Minibinder mutants against a carrier domain-containing protein

The target is a carrier domain-containing protein from Micrococcales.

Target sequence: MTATTRPPVPTREQALADLVDVLGVGGSAAHEIGLDDDLTDHGLDSVRLMALLERWRAAGWPVEFAQVAVEPTLRGALRALGVPTP

Starting binder sequence: SNYLARFEDLSAAQRERVRRLVEEFARRTAAEGHPEMARIARLAAEMMRDPGVTLAEIADRLSRRFGLDVELFIAVNPRGNVRPFFPVRPLPR

In silico complex, binder last:
Amino acid sequence: MTATTRPPVPTREQALADLVDVLGVGGSAAHEIGLDDDLTDHGLDSVRLMALLERWRAAGWPVEFAQVAVEPTLRGALRALGVPTP
Amino acid sequence: SNYLARFEDLSAAQRERVRRLVEEFARRTAAEGHPEMARIARLAAEMMRDPGVTLAEIADRLSRRFGLDVELFIAVNPRGNVRPFFPVRPLPR
């Protein structure tokens, strides 16, 4: 059985890094984004969300816009990606 | 839990907040070099002055006006805070 062309989902750390990059916040600000923080308070909007989801789609992790829009938090994004959350 | 709301089901305060957030987004996108998105958002905010307007009517009007595929979502969190989102894509052809 070959199971290893690429990970089936990103790590939580990869997803956070992508989010931080799209938001344009510094790396130290990434440590301050709580799992349930409203990402629109950190600058997320429709333009940035479209860019994030296109990045994830291109990497092989397709996510529908509505899945994240309904819960615009790190937890909601991770859930949409299929990454386990506490 | 969070949910996607219809515009006509929002309270008057929530409708006004959505409208102000869309206007704020329009100013931000104009300043960041996205003038077409800014124009779309301004027209969306103007349509939201009608408390009976639906998201489908706004999306349809904007899609026809700009020749794009415009959708509109309003997320509501458990505290009742509203967040509008509208992805814009080329028409599928």

Every structure and binding effect described here is a computer prediction, not a measurement.

1. Binder Val88, in strand 3, only grazes target Met50. Would Val88Ile be a predicted gain or loss for binding? Result: A loss. Isoleucine makes no more of Met50 than valine does, although binder Phe25 gains contact with target Ser46. The contacts do not explain the drop.

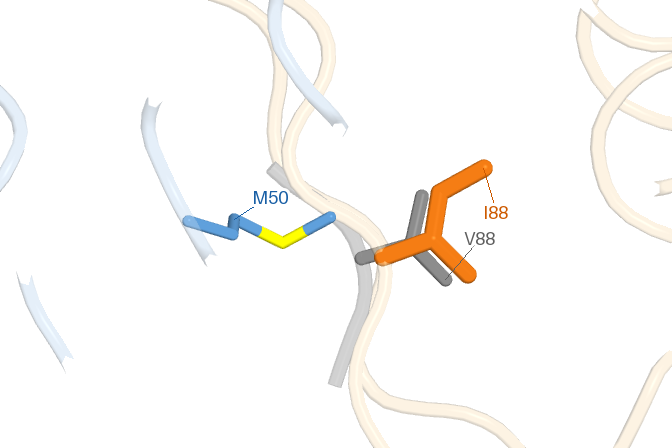
Val88Ile with target Met50, showing the old side chain in gray, the new one in orange and the target in blue. Dashes in these pictures mark polar contacts in a single prediction; the text follows the consensus of the predictions, so the two can differ.

2. Binder Phe25, in helix 1, rests against target Asp45 and Val47. Claim: the Phe25Val mutant is predicted to bind better than the running best. Agree or disagree? Result: Disagree; it is expected to bind far worse. The binder cannot be placed reliably on the target. One possible cause is that valine, branched close to the backbone, unsettles the helix.

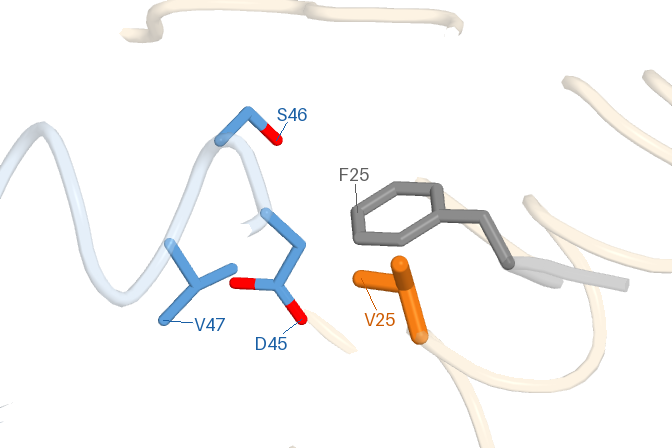
Phe25Val with target Asp45, Ser46 and Val47.

3. Binder Arg83, in strand 3, forms salt bridges with target Asp38 and Asp41 and a hydrogen bond to Thr40. True or false: Arg83Val strengthens predicted binding. Result: False; computed binding gets much weaker. No dependable bound arrangement emerges, probably because a short, nonpolar side chain cannot pair with this acidic patch.

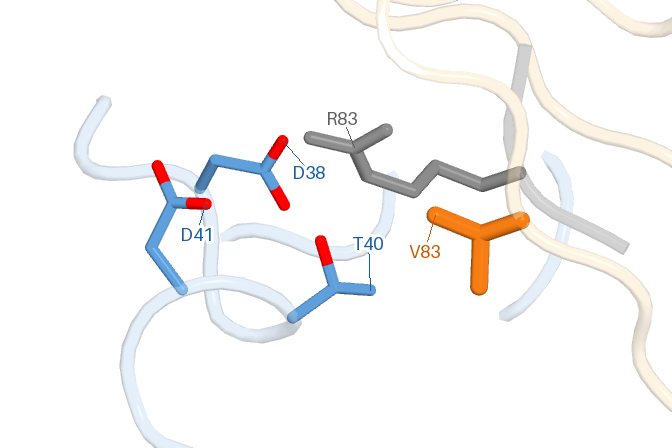
Arg83Val with target Asp38, Thr40 and Asp41.

4. Binder Phe85, in strand 3, nestles among target Thr40, Asp45, Leu49, Phe65, Ala69 and Pro72. Would Phe85Thr be a gain or a loss for modelled binding? Result: A large loss. The binder's position becomes uncertain. Threonine is likely too small and polar to fill this largely hydrophobic pocket.

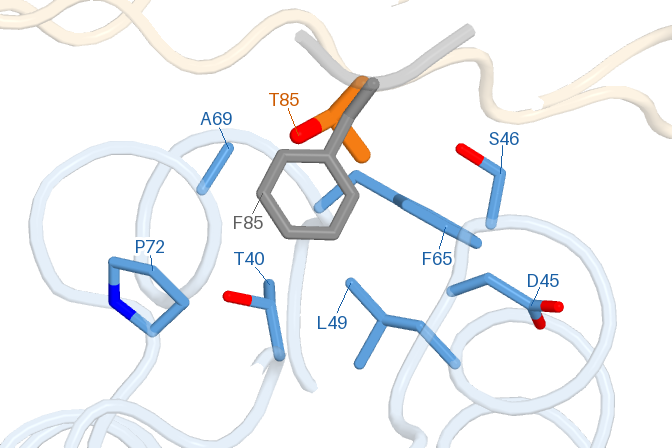
Phe85Thr among target residues including Leu49, Phe65, Ala69 and Pro72.

5. Binder Glu32, in helix 1, forms a salt bridge with target Arg48 while lying near the similarly negative Asp45. Claim: the Glu32Lys mutant is a better predicted binder than the running best. Agree or disagree? Result: Disagree; its computed binding is far worse. Lysine puts a positive charge beside Arg48, presumably turning attraction into repulsion. A new contact between binder Arg89 and target Met50 does not compensate.

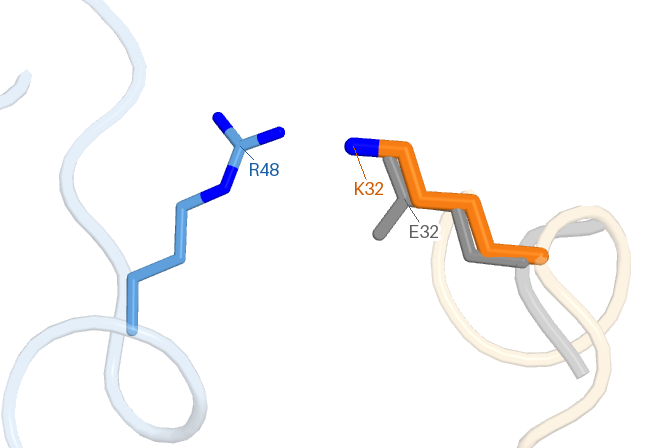
Glu32Lys with target Arg48.

6. Glu32Ile puts an uncharged side chain in place of the same binder glutamate, the partner of target Arg48. True or false: this replacement strengthens modelled binding. Result: False; predicted binding falls steeply. Isoleucine finds no lasting contact with the target, and binder Arg28 no longer lies near Arg48. Since a neutral residue also fares badly, the salt bridge itself appears to matter.

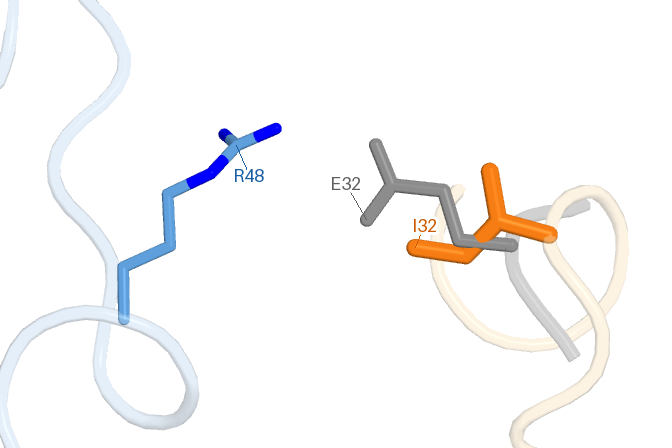
Glu32Ile with target Arg48.

7. Phe85Met offers a flexible hydrophobic chain where the binder's ring meets target Leu49, Phe65 and their neighbors. Would it be a predicted gain or loss for binding? Result: A large loss. Methionine reaches target Leu44, Asp45, Phe65 and Ala69 but misses Thr40, Leu49 and Pro72, while binder Arg89 picks up target Met50. The pocket seems to need the ring's breadth as well as its hydrophobicity.

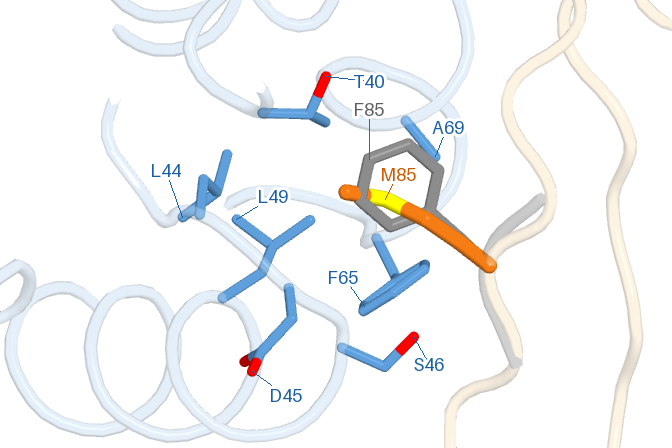
Phe85Met among target residues including Leu44, Asp45, Phe65 and Ala69.

8. Binder Arg28, in helix 1, touches target Gly43 and sits near the positive charge of target Arg48. Claim: the Arg28Gln mutant is predicted to outbind the running best. Agree or disagree? Result: Disagree; modelled binding is much worse. Glutamine holds no consistent contact, and binder Met37 loses touch with target Val47. Arginine's reach, or its attraction to nearby target Asp45, may outweigh any repulsion from Arg48.

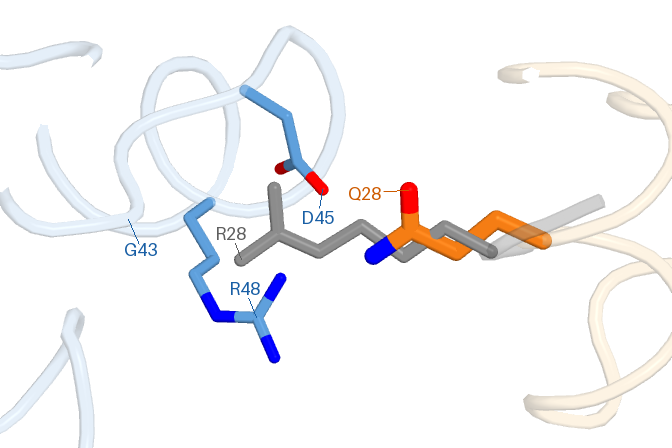
Arg28Gln with target Gly43, Asp45 and Arg48.

9. Arg83Leu places a larger hydrophobic residue than valine where the binder engages target Asp38, Thr40 and Asp41. True or false: it strengthens computed binding. Result: False; binding is predicted to weaken greatly. As with valine, no trustworthy complex emerges. Both replacements lack arginine's charge and hydrogen-bond donors, which suggests that nonpolar bulk is no substitute here.

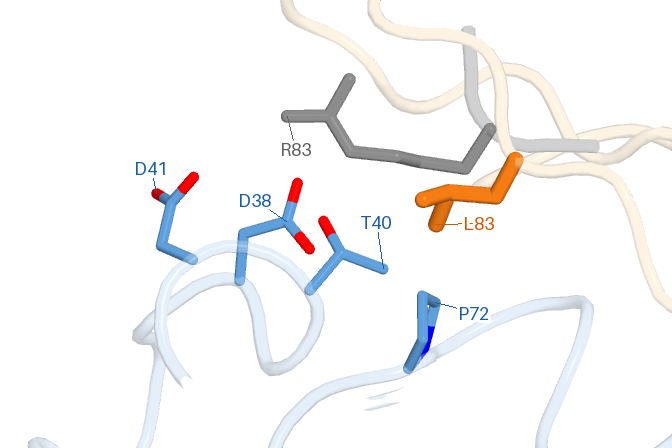
Arg83Leu with target Asp38, Thr40, Asp41 and Pro72.

10. Phe85Ser swaps the binder ring that spans the target's pocket, from Thr40 to Pro72, for a small polar group. Would that be a gain or a loss for predicted binding? Result: A large loss. Serine touches only target Phe65. Binder Arg83 also stops leaning against target Thr40, while binder Arg89 meets target Met50. Emptying the pocket may loosen the neighboring contacts too.

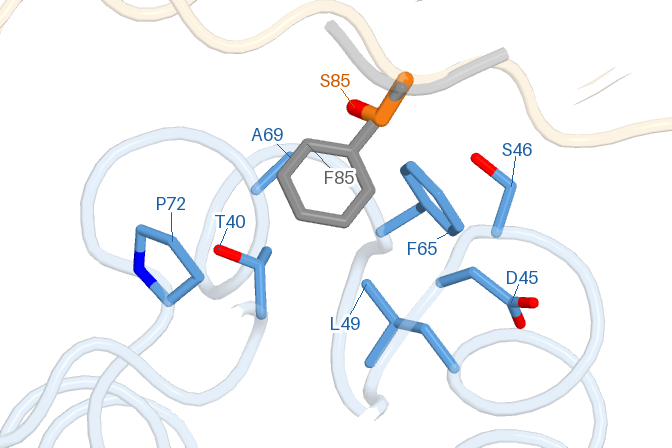
Phe85Ser among target residues including Thr40, Leu49, Phe65 and Pro72.

11. Binder Asn2, in a loop at the start of the chain, touches target Val70 and Glu71 and hydrogen-bonds to the Val70 backbone. Claim: the Asn2Tyr mutant is a better predicted binder than the running best. Agree or disagree? Result: Disagree; it comes out about equal. Tyrosine lies along target Glu71, Pro72 and Thr73, and binder His34 reaches target Val47. The new contacts may simply offset the lost hydrogen bond.

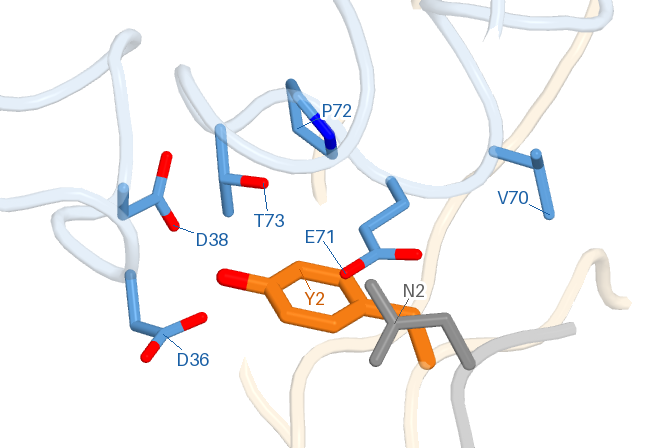
Asn2Tyr near target residues including Val70, Glu71, Pro72 and Thr73.

12. Asn2Ser shortens the binder residue that hydrogen-bonds to the backbone of target Val70. True or false: this strengthens predicted binding. Result: False; computed binding is essentially unchanged. Serine merely brushes Val70, so the asparagine's contacts probably contribute little.

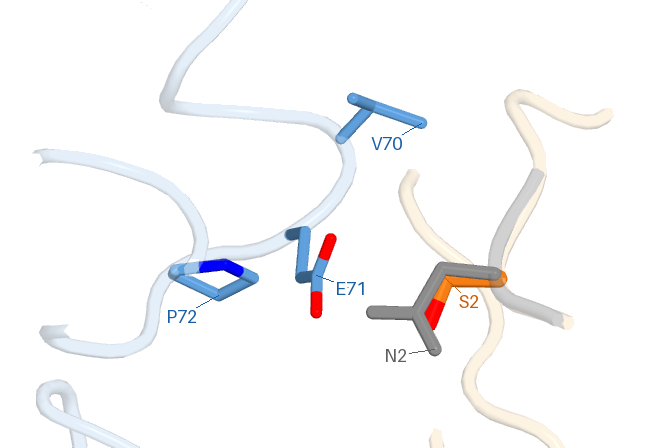
Asn2Ser with target Val70, Glu71 and Pro72.

13. Phe85Val sets a compact hydrophobic residue where the binder's ring contacts target Leu49, Phe65 and Ala69, among others. Would it be a gain or a loss for modelled binding? Result: A large loss, so the starting design remains the running best. The mutant has no well-defined placement on the target. Like threonine, methionine and serine, valine seems unable to supply the broad, flat surface of phenylalanine.

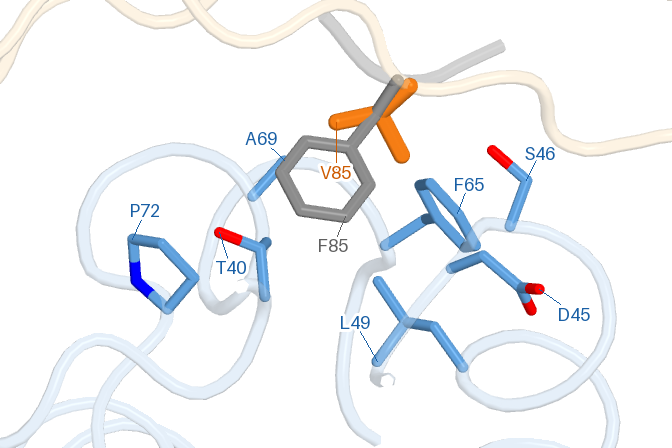
Phe85Val among target residues including Leu49, Phe65 and Ala69.

14. Binder Phe73, in strand 2, lies against target Phe65 and Ala66. Claim: the Phe73Tyr mutant is predicted to bind better than the running best. Agree or disagree? Result: Agree, computed binding improves, and this mutant becomes the running best. Tyrosine keeps the same partners, while binder Asn2 loses its hydrogen bond to target Val70. The added hydroxyl makes no evident bond to the target, so the contacts leave the gain unexplained.

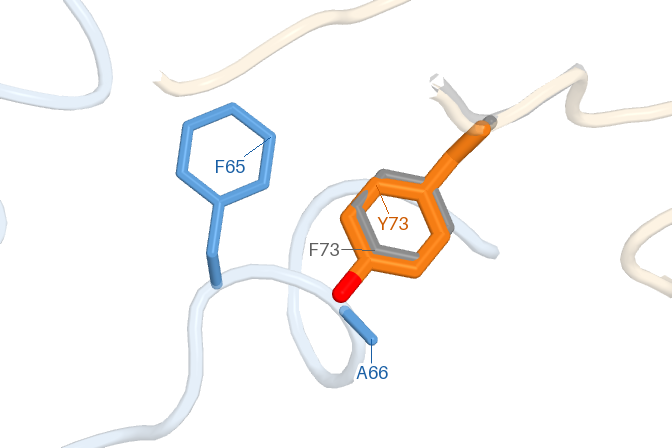
Phe73Tyr with target Phe65 and Ala66.

15. Binder Pro87, in strand 3, contacts target Met50 and Phe65. True or false: adding Pro87Leu to the running best strengthens predicted binding. Result: True, modelled binding improves, and Leu87 is carried forward with Tyr73. Leucine touches the same target residues. Binder Phe25 gains target Ser46, binder His34 meets target Val47, and binder Asn2 recovers its hydrogen bond, although binder Arg83 loses its salt bridge to target Asp41. Leucine may cover the hydrophobic patch more fully, or suit the strand better than rigid proline.

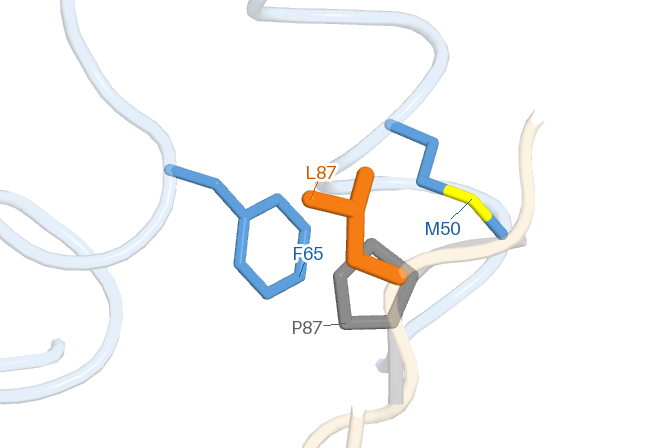
Pro87Leu with target Met50 and Phe65.

16. Binder Phe25 now touches target Asp45, Ser46 and Val47. Would Phe25Leu be a predicted gain or loss for binding? Result: Neither one, and Phe25 stays. Leucine retains only the Asp45 contact, suggesting that the ring is dispensable in this design. Leucine suits a helix better than valine, which may account for their different outcomes.

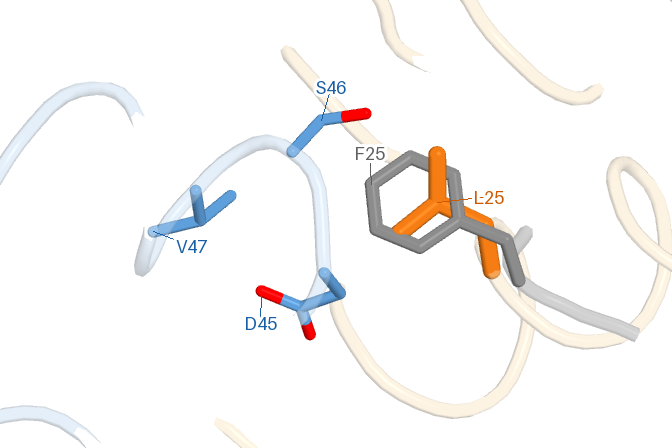
Phe25Leu with target Asp45, Ser46 and Val47.

17. Binder Tyr73 sits against target Phe65 and Ala66. Claim: the Tyr73Leu mutant is a better predicted binder than the running best. Agree or disagree? Result: Disagree; the two are about equal, and Tyr73 is kept. Leucine preserves those contacts, so this nonpolar patch appears not to require an aromatic partner.

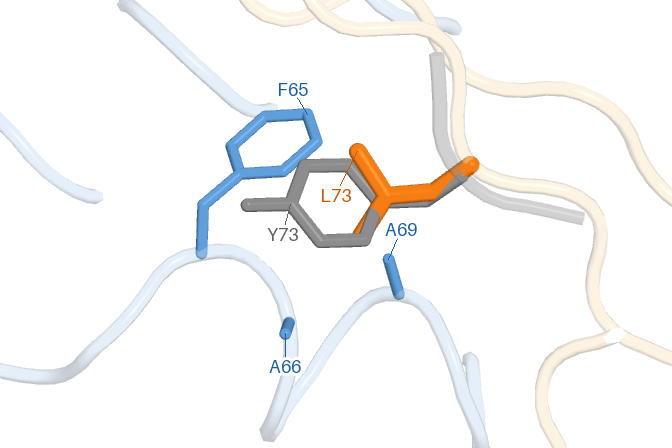
Tyr73Leu with target Phe65, Ala66 and Ala69.

18. Phe25Asn puts a small amide where the binder's ring meets target Asp45, Ser46 and Val47. True or false: it strengthens computed binding. Result: False; predicted binding hardly changes, and the running best stands. Asparagine only skims Asp45, while binder Arg83 settles against target Asp38. Lost ring contacts alone thus seem a poor explanation for Phe25Val. Valine's branching may be responsible, or binder Tyr73 and Leu87, absent from that mutant, may make this position more forgiving.

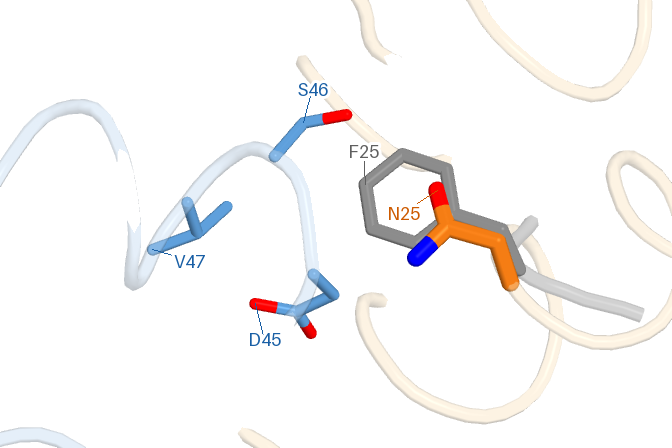
Phe25Asn with target Asp45, Ser46 and Val47.

19. Binder Thr29, in helix 1, makes only glancing contact with target Val47. Would Thr29Trp be a gain or a loss for predicted binding? Result: Neither one, so it is not kept. Tryptophan covers target Asp45, Ser46 and Val47 and hydrogen-bonds to Asp45, and binder Met37 reaches target Met50. However, binder Phe25 loses target Ser46 and Val47, and binder Phe85 loses target Thr40. The large ring apparently displaces about as much as it adds.

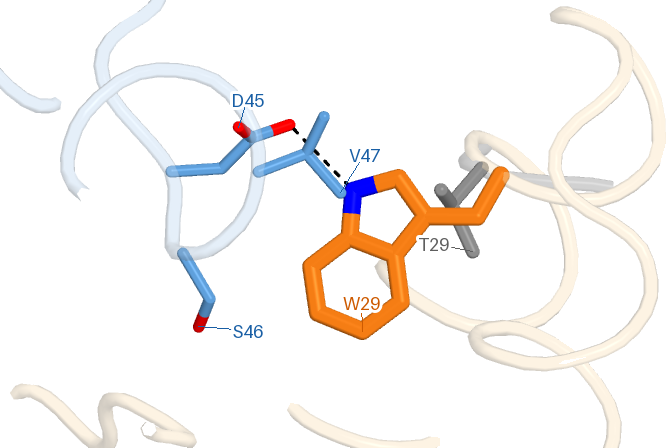
Thr29Trp with target Asp45, Ser46 and Val47.

The best design overall is Phe73Tyr/Pro87Leu. It has a confidently modelled interface and is predicted to bind far better than the starting design.

Final binder sequence: SNYLARFEDLSAAQRERVRRLVEEFARRTAAEGHPEMARIARLAAEMMRDPGVTLAEIADRLSRRFGLDVELYIAVNPRGNVRPFFLVRPLPR

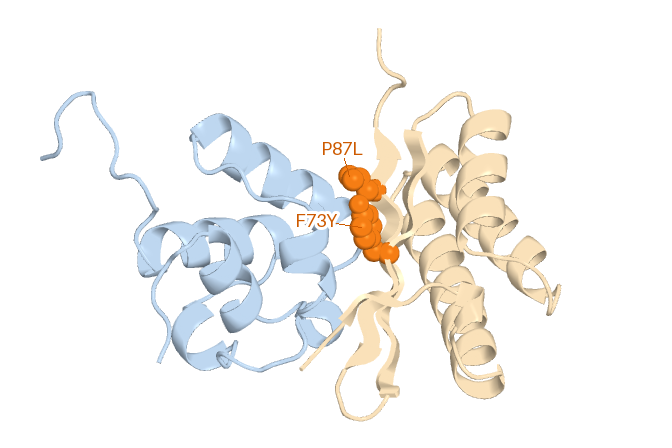
The whole final complex, with the target in pale blue, the binder in pale orange and the Phe73Tyr/Pro87Leu side chains as orange spheres.

Against this target, the predictions favor an aromatic anchor supported by charged residues. Binder Phe85 fills the pocket lined by target Leu44, Leu49, Phe65, Ala69 and Pro72. Binder Arg83 engages target Asp38 and Thr40, binder Glu32 pairs with target Arg48, and in the final design binder Arg28 forms a salt bridge with target Asp45. Every replacement tried at these binder positions carries a large predicted cost.

Over the target's nonpolar Met50, Phe65 and Ala66, the predictions favor leucine rather than proline at binder position 87 and tyrosine rather than phenylalanine at 73, where leucine does about as well as tyrosine once Leu87 is present. Binder position 2 accepts small or large side chains, and in the improved design position 25 accepts leucine or asparagine and position 29 tryptophan, all without benefit. The changes to avoid, by these predictions, are smaller or nonaromatic residues at binder position 85, removal of the charge at 28, 32 or 83, charge reversal at 32 and, at least in the starting design, valine at 25.